Substitutions in an antibody Fv modelled against an HTH hxlR-type domain-containing protein

Target, an HTH hxlR-type domain-containing protein: MSEALKVSETVDNFSLCPKFSRTFSVLGQKWNGLIIEVLLNEGSQRFKDLAHNVPKCSDRVLVERLKNLEAEGIVNRLTHPNSSLIEYQLTQKGEALRPVMDAVHEFADCWYTAEK

Starting Fv, numbered sequentially along each chain: VH: EVQLVESGGGLVQPGGSLRLSCAASGFTFSDDPMNWVRQAPGKGLEWVGEILDFGIDDTTHYAESVKGRFTISRDDSKNSLYLQMNSLKTEDTAVYYCARLDYEYGSDGSHGYYMNPWGQGTTVTVSS VL: DIVMTQTPLSLSVTPGQPASISCKSSQSLDESEDYTFLNWVLQKPGQSPQRLIYEASNRDSGVPDRFSGSGSGTDFTLKISRVEAEDVGVYYCMQLLDEITFGQGTKLEIK

Modelled complex:
């Protein structure tokens, strides 16, 4: 039996890559890009530091975003025994977004003025 | 000047449906999470659900007692929040409030404090 | 769900005397060293609820300084140093760390 007989008779139309779509379902959520940017530039952050650095993000939304980013494997929530210290930091996956954020900055520098 | 006004309450039979509205004035919803909270006669406050602004799709969460029966939505062009209540039960009898329950840092770096407004409430009575 | 437990559920206080309300959560409400997702809300008779204290210890705008909140982790306290007639109502603690839950409420009355 010949294996060469498996031929598709239709040409696929464009469809969005599921991996690309999943990536943008994360980056396209309001505040996620800014949270990642702060963590890329500042390193580990306490919740209060993130809340200050991402202004206009409500505290409730910030908590939910951090939970989602943790579930997505982009952020670690670090707790310490016998301490109230809780920090957020990027994972290796989260750090891998650095070139993406650099490209976002390049776009912004080309197309927007430094107003507001 | 900042106000939330609920409407749409009334008398309904068990198994019926009702839609509550909450109109905002003096501020816009755009980035603000909104909540529904209820209070049965002579009872305490009970959170019903929330709608969060996630940019692409709003995310909603519901108390277990209403999950699957109630739906929260918003229309930013009308500066309004809605609660669709289906399959109503007598235990859903309450005053229903819409509320803004948290705050954020302002664009100037201050920890911006909104007046944390609650509406005046609208009464839903579920009885046969 | 995070369970919020208030004690006492009712207080009767002579005007000018202090009052204290306890709130305990089933898990820590801290998200950082000094950030706690705990609010206190007051519902005066015939009125809608209003925020009193946010982040466990910060008074809302216009709240008299005789009100003070304290606590962290799972244990929180609201104190009124000198109760006045206008302070009557039901006091609720609430958490905002997760899907919001309220304590059962503490009814404050004047003796």
């Amino acid at each position: 039996m010949s294996e060469a007989l498996k031929v598709s008779e239709t040409v696929d139309n464009f469809s969005l890559c599921p991996k690309f779509s999943r990536t943008f379902s994360v980056l396209g959520q309001k505040w996620n890009g800014l949270i990642i940017e702060v963590l890329l530039n500042e390193g580990s952050q306490r919740f209060k530091d993130l809340a200050h650095n991402v202004p206009k993000c409500s505290d409730r939304v910030l908590v939910e975003r951090l939970k989602n980013l943790e579930a997505e494997g982009i952020v670690n929530r670090l707790t310490h025994p016998n301490s109230s210290l809780i920090e957020y930091q990027l994972t290796q996956k989260g750090e891998a977004l650095r070139p993406v954020m650099d490209a976002v900055h390049e776009f912004a520098d080309c197309w927007y003025t430094a107003e507001k | 000047e900042v106000q939330l006004v609920e409407s749409g309450g009334g008398l309904v039979q068990p198994g019926g449906s009702l839609r509550l509205s909450c109109a905002a004035s003096g501020f816009t919803f755009s980035d603000d999470p909104m909540n529904w909270v209820r209070q049965a006669p002579g009872k305490g406050l009970e959170w019903v659900g929330e709608i969060l602004d996630f940019g692409i799709d709003d995310t909603t969460h519901y108390a277990e007692s209403v999950k699957g029966r109630f739906t929260i939505s918003r229309d930013d062009s009308k500066n309004s929040l809605y609660l669709q209540m289906n399959s109503l039960k007598t235990e859903d009898t309450a005053v229903y409030y819409c509320a803004r329950l948290d705050y954020e840092y302002g664009s100037d770096g201050s920890h911006g404090y909104y007046m944390n407004p609650w509406g005046q409430g609208t009464t839903v009575t579920v009885s046969s | 769900d995070i369970v919020m437990t208030q004690t006492p559920l009712s207080l009767s206080v002579t005007p000018g005397q202090p009052a204290s309300i306890s709130c305990k959560s089933s898990q820590s409400l801290d998200e950082s060293e000094d950030y706690t997702f705990l609010n206190w809300v007051l519902q005066k008779p015939g009125q809608s609820p209003q925020r009193l204290i946010y982040e466990a210890s910060n008074r809302d705008s216009g709240v008299p300084d005789r009100f003070s909140g304290s606590g962290s982790g799972t244990d929180f306290t609201l104190k009124i140093s000198r109760v006045e007639a206008e302070d009557v109502g039901v006091y609720y603690c609430m958490q905002l760390l997760d899907e919001i839950t309220f304590g059962q409420g503490t009814k404050l009355e004047i003796k």

All structures were modelled, so every effect on binding is a prediction and not a measurement.

1. The first variant combined heavy P33D with light Y35R. Heavy P33, in CDR-H1, had rested against target S58 and V61, while light Y35, in CDR-L1, had packed against target F47 and D59 and hydrogen-bonded to the latter. The predicted effect was strongly negative, and the starting design remained the incumbent. The variant could not be placed reliably on the target, so its contacts were unknown. Both substitutions put a charge where an uncharged ring had packed, which may have been costly at either site.

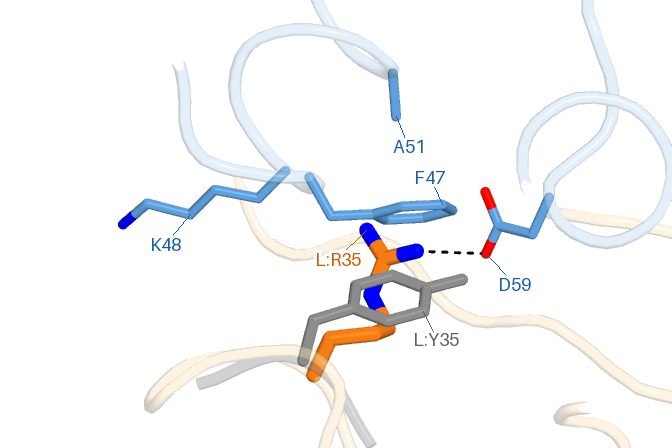
Light Y35R beside target F47, K48, A51 and D59, with the old side chain in gray, the new one in orange and target residues in blue. In every panel, a dashed line is a polar contact in that particular model; a bond that most other predictions lack is treated as absent in the text.

2. Light L96Y replaced a CDR-L3 leucine that had only grazed target R60. This substitution was expected to enhance affinity, and the variant became the incumbent. The tyrosine itself made only marginal contact with target D59 and R60, but backbone hydrogen bonds appeared nearby, linking light L97 to target K67 and light D98 to target R60. Light D98 also came close to the like-charged target E64, and heavy E104 and Y105 lost their contacts with target K56. The larger ring probably helped indirectly, by changing how CDR-L3 sat against the target helix.

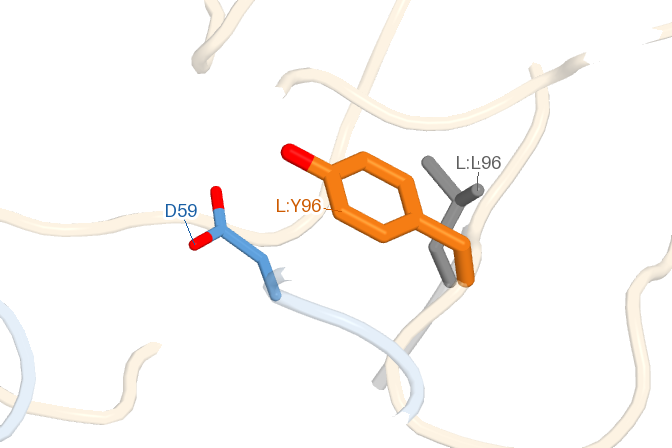
Light L96Y with target D59.

3. Heavy H111Y was paired with light E99Y. Heavy H111, in CDR-H3, had made no consistent contact with the target, and light E99, in CDR-L3, had just reached target R60. The predicted effect was essentially neutral, and the incumbent was kept. Heavy Y111 also lacked a steady partner, and light Y99 still only brushed target R60. A backbone hydrogen bond with that arginine passed from light D98 to L97, among other shifts. Apparently neither new ring found a surface to bury itself against.

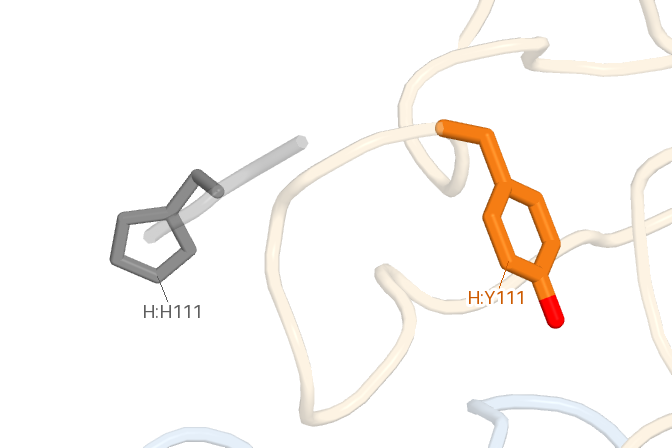
Heavy H111Y, with the earlier binder superimposed on the new pose and no target residue near enough to be drawn.

4. Heavy Y105N and light F37H were introduced together. Heavy Y105, in CDR-H3, had lain against target A51 and H52, and light F37, in CDR-L1, against target F47, D59 and V63. The pair was expected to reduce affinity and was not carried forward. Heavy N105 merely skimmed target A51, H52 and D59, while light H37 retained only target F47. The salt bridge from light E31 to target R77 and the backbone hydrogen bond between light L97 and target K67 were also lost. Smaller, more polar side chains probably covered these patches less well, though their separate contributions could not be resolved.

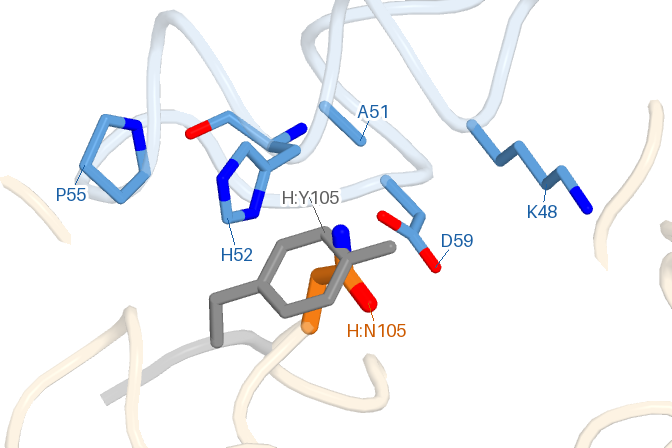
Heavy Y105N near target K48, A51, H52, P55 and D59.

5. This variant carried heavy I56Q and light F37M. Heavy I56, in CDR-H2, had covered target G28, and light F37 had contacted target F47, D59 and V63. A large reduction in affinity was expected, so the incumbent stood. Modelling gave no dependable complex from which to read a cause. A glycine exposes backbone against which a nonpolar side chain can lie closely, and a rigid phenyl ring suits a phenylalanine and valine patch, so flexible glutamine or methionine may have fitted less well.

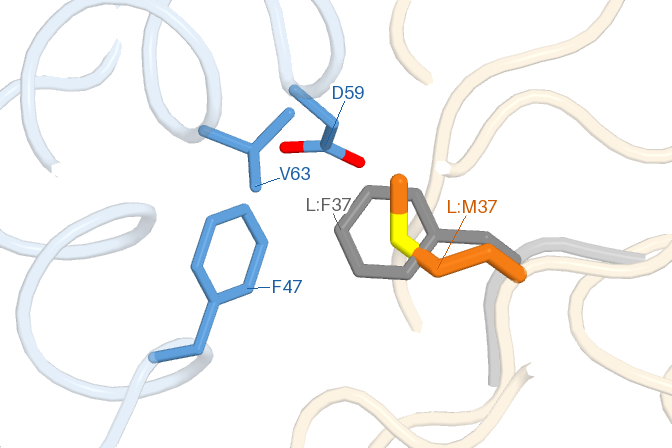
Light F37M with target F47, D59 and V63, the variant being superimposed on the earlier design's pose.

6. Light Y35L and light F37Y altered neighbouring aromatic residues of CDR-L1. Both had packed against target F47 and D59, with light Y35 also hydrogen-bonding to that aspartate and light F37 reaching target V63. The predicted effect was strongly negative, and neither substitution was kept. The binding arrangement was too uncertain to assign contacts. Leucine cannot supply the tyrosine's hydrogen bond, and an added hydroxyl at light position 37 may have been hard to accommodate in a largely nonpolar patch. Either could have accounted for the result.

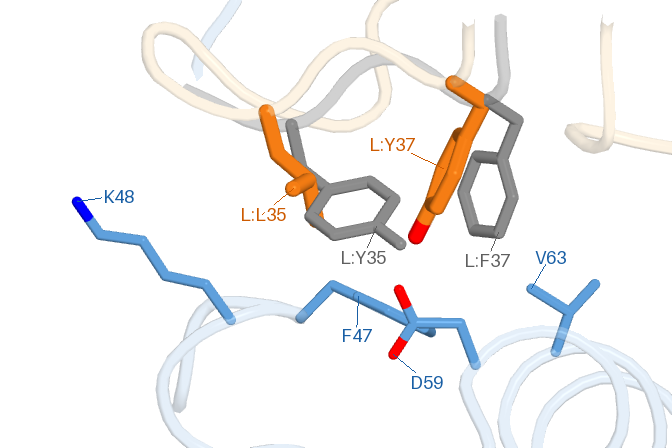
Light F37Y and light Y35L beside target F47, K48, D59 and V63.

7. Light F37I was combined with light Y96A. The phenylalanine had sat against target F47, D59 and V63, whereas the tyrosine had only light contact with target D59 and R60. These substitutions were expected to reduce affinity, leaving the incumbent in place. Light I37 had no persistent target contact, and light A96 only grazed target R60. Some packing appeared elsewhere, including light Y35 against target K48, but light E31 lost its salt bridge to target R77 and light L97 its backbone hydrogen bond with target K67. Both bonds had also disappeared in variant 4, suggesting that the phenyl ring helped seat the light chain, although removing light Y96 may have mattered too.

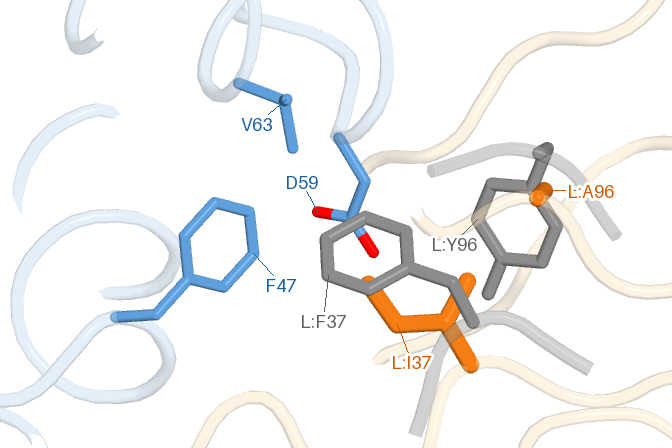
Light F37I and light Y96A with target F47, D59 and V63.

8. Heavy Y105K was made alongside light E33D. Heavy Y105 had packed against target A51 and H52, while light E33, in CDR-L1, had marginal contacts with target R46, S84 and L85. The predicted effect was positive, and both substitutions entered the incumbent. Heavy K105 hydrogen-bonded to the backbone of target A51, lay against target P55 and formed a salt bridge with target D59. Light D33 formed a salt bridge with target R46, and light D34 gained a backbone hydrogen bond with target K48. Lysine offered reach and a positive charge that the asparagine of variant 4 lacked, which plausibly suited this site, but the gain could not be assigned to one substitution.

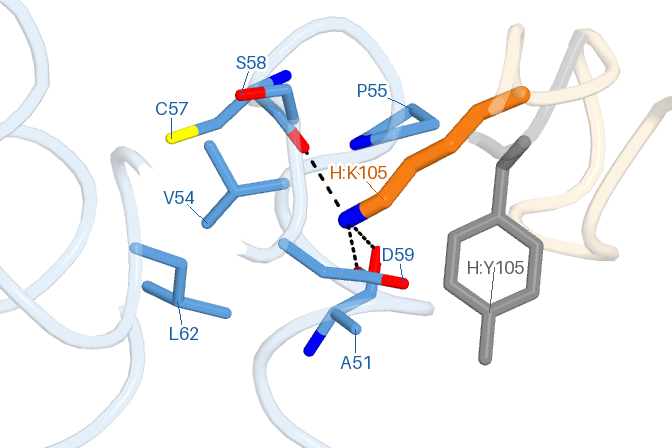
Heavy Y105K among target residues including A51, P55, C57 and D59.

9. Heavy D102Y and light D34G each replaced an aspartate. Heavy D102, in CDR-H3, had hydrogen-bonded to target S58 and to the backbone of target D59 and R60, fitting closely despite the neighbouring negative charge. Light D34 had formed a salt bridge with target R46 and met target K48 through packing and a backbone hydrogen bond. The variant was expected to reduce affinity greatly and was set aside. Heavy Y102 kept only packing against target R60, light G34 had no steady contact, and heavy P33 and I56 lost their packing against target V61 and G28, respectively. Losing polar anchors on both chains was the likely cause.

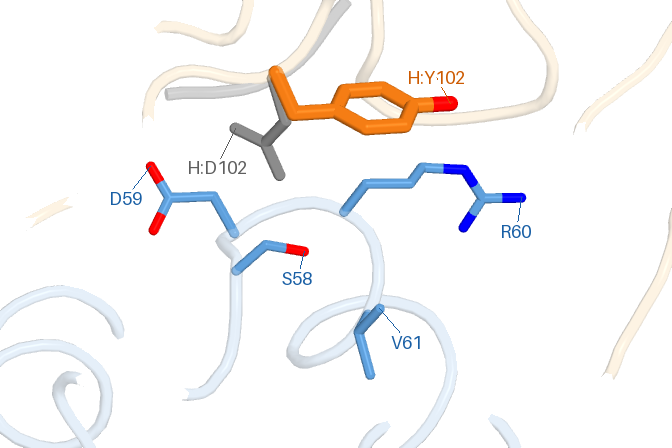
Heavy D102Y beside target S58, D59, R60 and V61.

10. Serine was placed at two positions by heavy E50S and heavy D102S. Heavy E50, in CDR-H2, had formed a salt bridge with target R60, and heavy D102 had hydrogen-bonded along target S58 to R60. The incumbent was retained because the predicted effect was strongly negative. Heavy S50 no longer engaged the target, and heavy S102 only brushed target R60. New packing, such as heavy L52 against that arginine, evidently did not compensate. Short, neutral serines probably could not replace the carboxylates that complemented the arginine and its adjoining backbone.

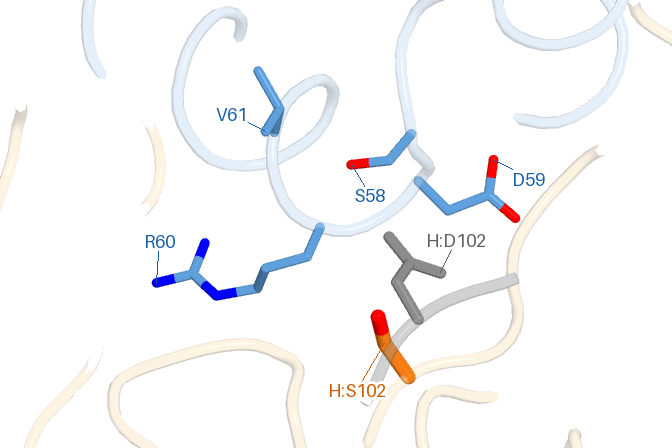
Heavy D102S with target S58, D59, R60 and V61.

11. Heavy Y113L accompanied light E99P. Heavy Y113, in CDR-H3, had no regular partner on the target, and light E99 had only skimmed target R60. Together they were expected to enhance affinity, and this variant became the incumbent. Heavy L113 likewise made no steady contact, but light P99 and L97 each gained a backbone hydrogen bond with target R60. Heavy H61 also settled against target E64, while light F37 lost its packing with target D59. Proline restricts backbone motion and may have held CDR-L3 in a shape suited to the arginine, as the tyrosine of variant 3 would not. An indirect contribution from heavy L113 remained possible.

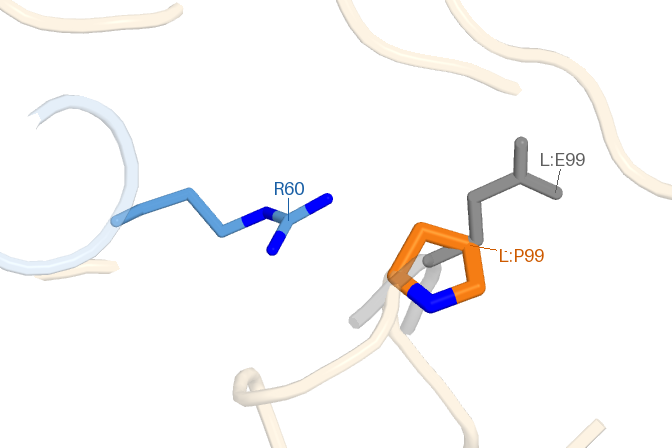
Light E99P beside target R60.

12. Light E55D shortened a CDR-L2 side chain by one methylene group. The glutamate had formed a salt bridge with target K48 while lying near the like-charged target D59. The predicted effect was negative and large, and the glutamate was kept. Light D55 had no consistent target contact. Elsewhere, light F37 regained target D59 and heavy L52 lost target V61. Because this lone substitution preserved charge, length appeared to be what mattered, with aspartate probably too short to reach the lysine.

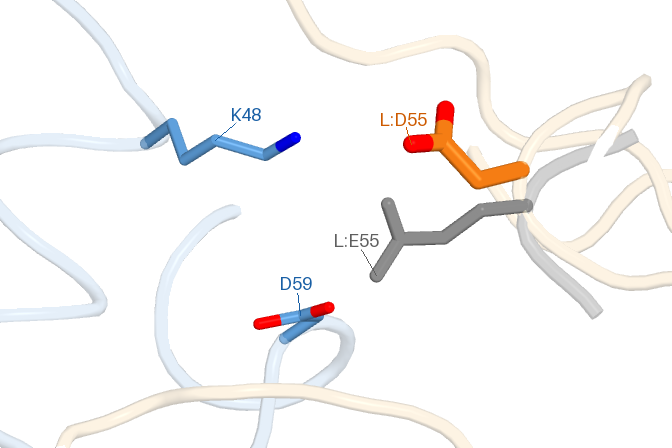
Light E55D with target K48 and D59.

13. Heavy E50W was tested with light S32N. Heavy E50 had been paired with the charge of target R60, and light S32, in CDR-L1, had hydrogen-bonded to the backbone of target I86. The combination was expected to reduce affinity sharply and was not adopted. No trustworthy pose emerged, so any explanation was tentative. Tryptophan removed the charge that was also lost in variant 10 and added considerable bulk, while asparagine may not have matched the geometry of the serine's hydrogen bond.

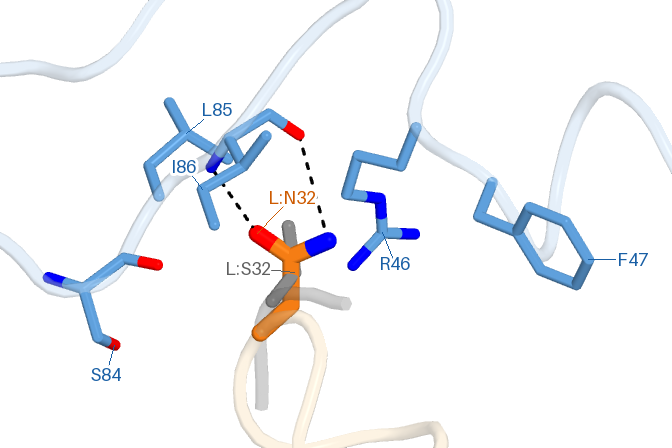
Light S32N near target R46, F47, S84, L85 and I86.

14. Heavy M115S and light I100P changed CDR-H3 and CDR-L3, respectively. The methionine had made no sustained target contact, and the isoleucine had just reached target R60. The predicted effect was positive, and both were carried into the incumbent. The new residues engaged the target no more than the old ones had. Light D98 gained a backbone hydrogen bond with target R60, heavy H61 left target E64, and heavy D102 lost both its backbone hydrogen bond and its like-charge approach to target D59. These mixed changes did not clearly explain the gain, although a second proline may have further stiffened CDR-L3.

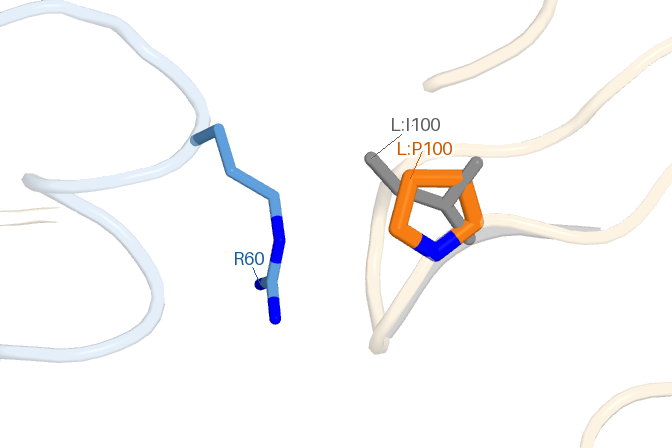
Light I100P with target R60.

15. Heavy D102S was combined with light Y35H. Heavy D102 had hydrogen-bonded to target S58 and packed against target R60, while light Y35 had lain against target F47 and D59 and hydrogen-bonded to the aspartate. The pair was expected to reduce affinity, and the incumbent was unchanged. Heavy S102 made only glancing contacts with target S58, D59 and R60. Light H35 kept the packing with target F47 and the hydrogen bond to target D59, but no longer packed against the latter. Heavy K105 lost its hydrogen bond to target A51 and its packing with target P55, and light S32 lost its bond to target I86, although light D33 regained a salt bridge with target R46. Since histidine preserved much of the tyrosine's role, the serine seemed the likelier cause, though it was never tested alone.

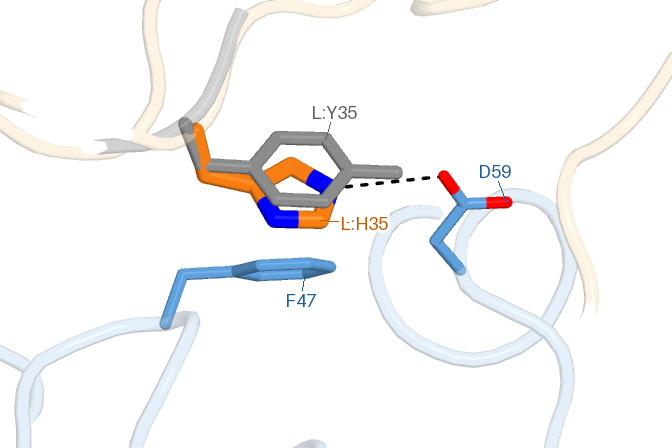
Light Y35H beside target F47 and D59.

The best design overall was variant 14, which carried heavy Y105K, Y113L and M115S with light E33D, L96Y, E99P and I100P. Together these were expected to enhance affinity greatly over the starting Fv, and the interface was modelled with confidence.

Final Fv: VH: EVQLVESGGGLVQPGGSLRLSCAASGFTFSDDPMNWVRQAPGKGLEWVGEILDFGIDDTTHYAESVKGRFTISRDDSKNSLYLQMNSLKTEDTAVYYCARLDYEKGSDGSHGLYSNPWGQGTTVTVSS VL: DIVMTQTPLSLSVTPGQPASISCKSSQSLDESDDYTFLNWVLQKPGQSPQRLIYEASNRDSGVPDRFSGSGSGTDFTLKISRVEAEDVGVYYCMQYLDPPTFGQGTKLEIK

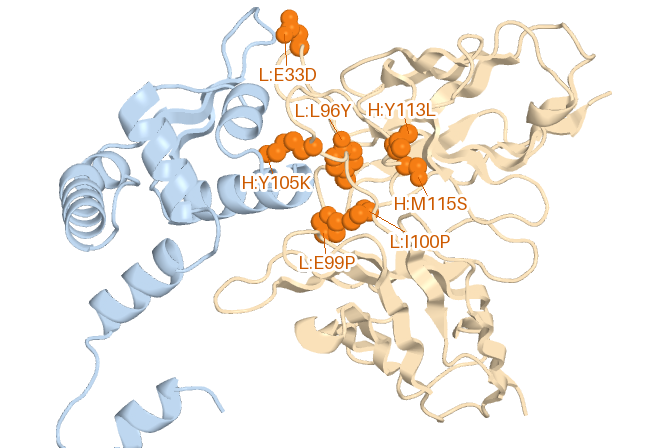
The whole final complex, with the target in pale blue, the binder in pale orange and the side chains that differ from the start as orange spheres.

The predictions favored a binder that surrounded target R60, with acidic residues at heavy 50 and 102 and backbone hydrogen bonds from CDR-L3. That loop fared best with tyrosine at light 96 and prolines at light 99 and 100, though only the tyrosine was tested alone. Around target F47, D59 and V63, the preferred residues were a hydrogen-bonding tyrosine at light 35 and phenylalanine at light 37. Lysine suited heavy 105, where in the final model it bonded to the backbone of target A51 and C57. Glutamate was favored over aspartate at light 55, although its salt bridge was not evident in that model, nor were those first made by heavy K105 and light D33.

Around this core, the favored design matched basic target residues with acids: heavy D31 and D53 met target K30 and R65, and light E31, D34 and D98 met target R77, R46 and K67, respectively. Heavy P33, L52 and I56 supplied nonpolar packing, and light S32 bonded to the target backbone. Mostly on the evidence of paired substitutions, the predictions argued against removing the acids near target R60, replacing the CDR-L1 aromatic residues, or putting polar side chains at heavy 33 and 56.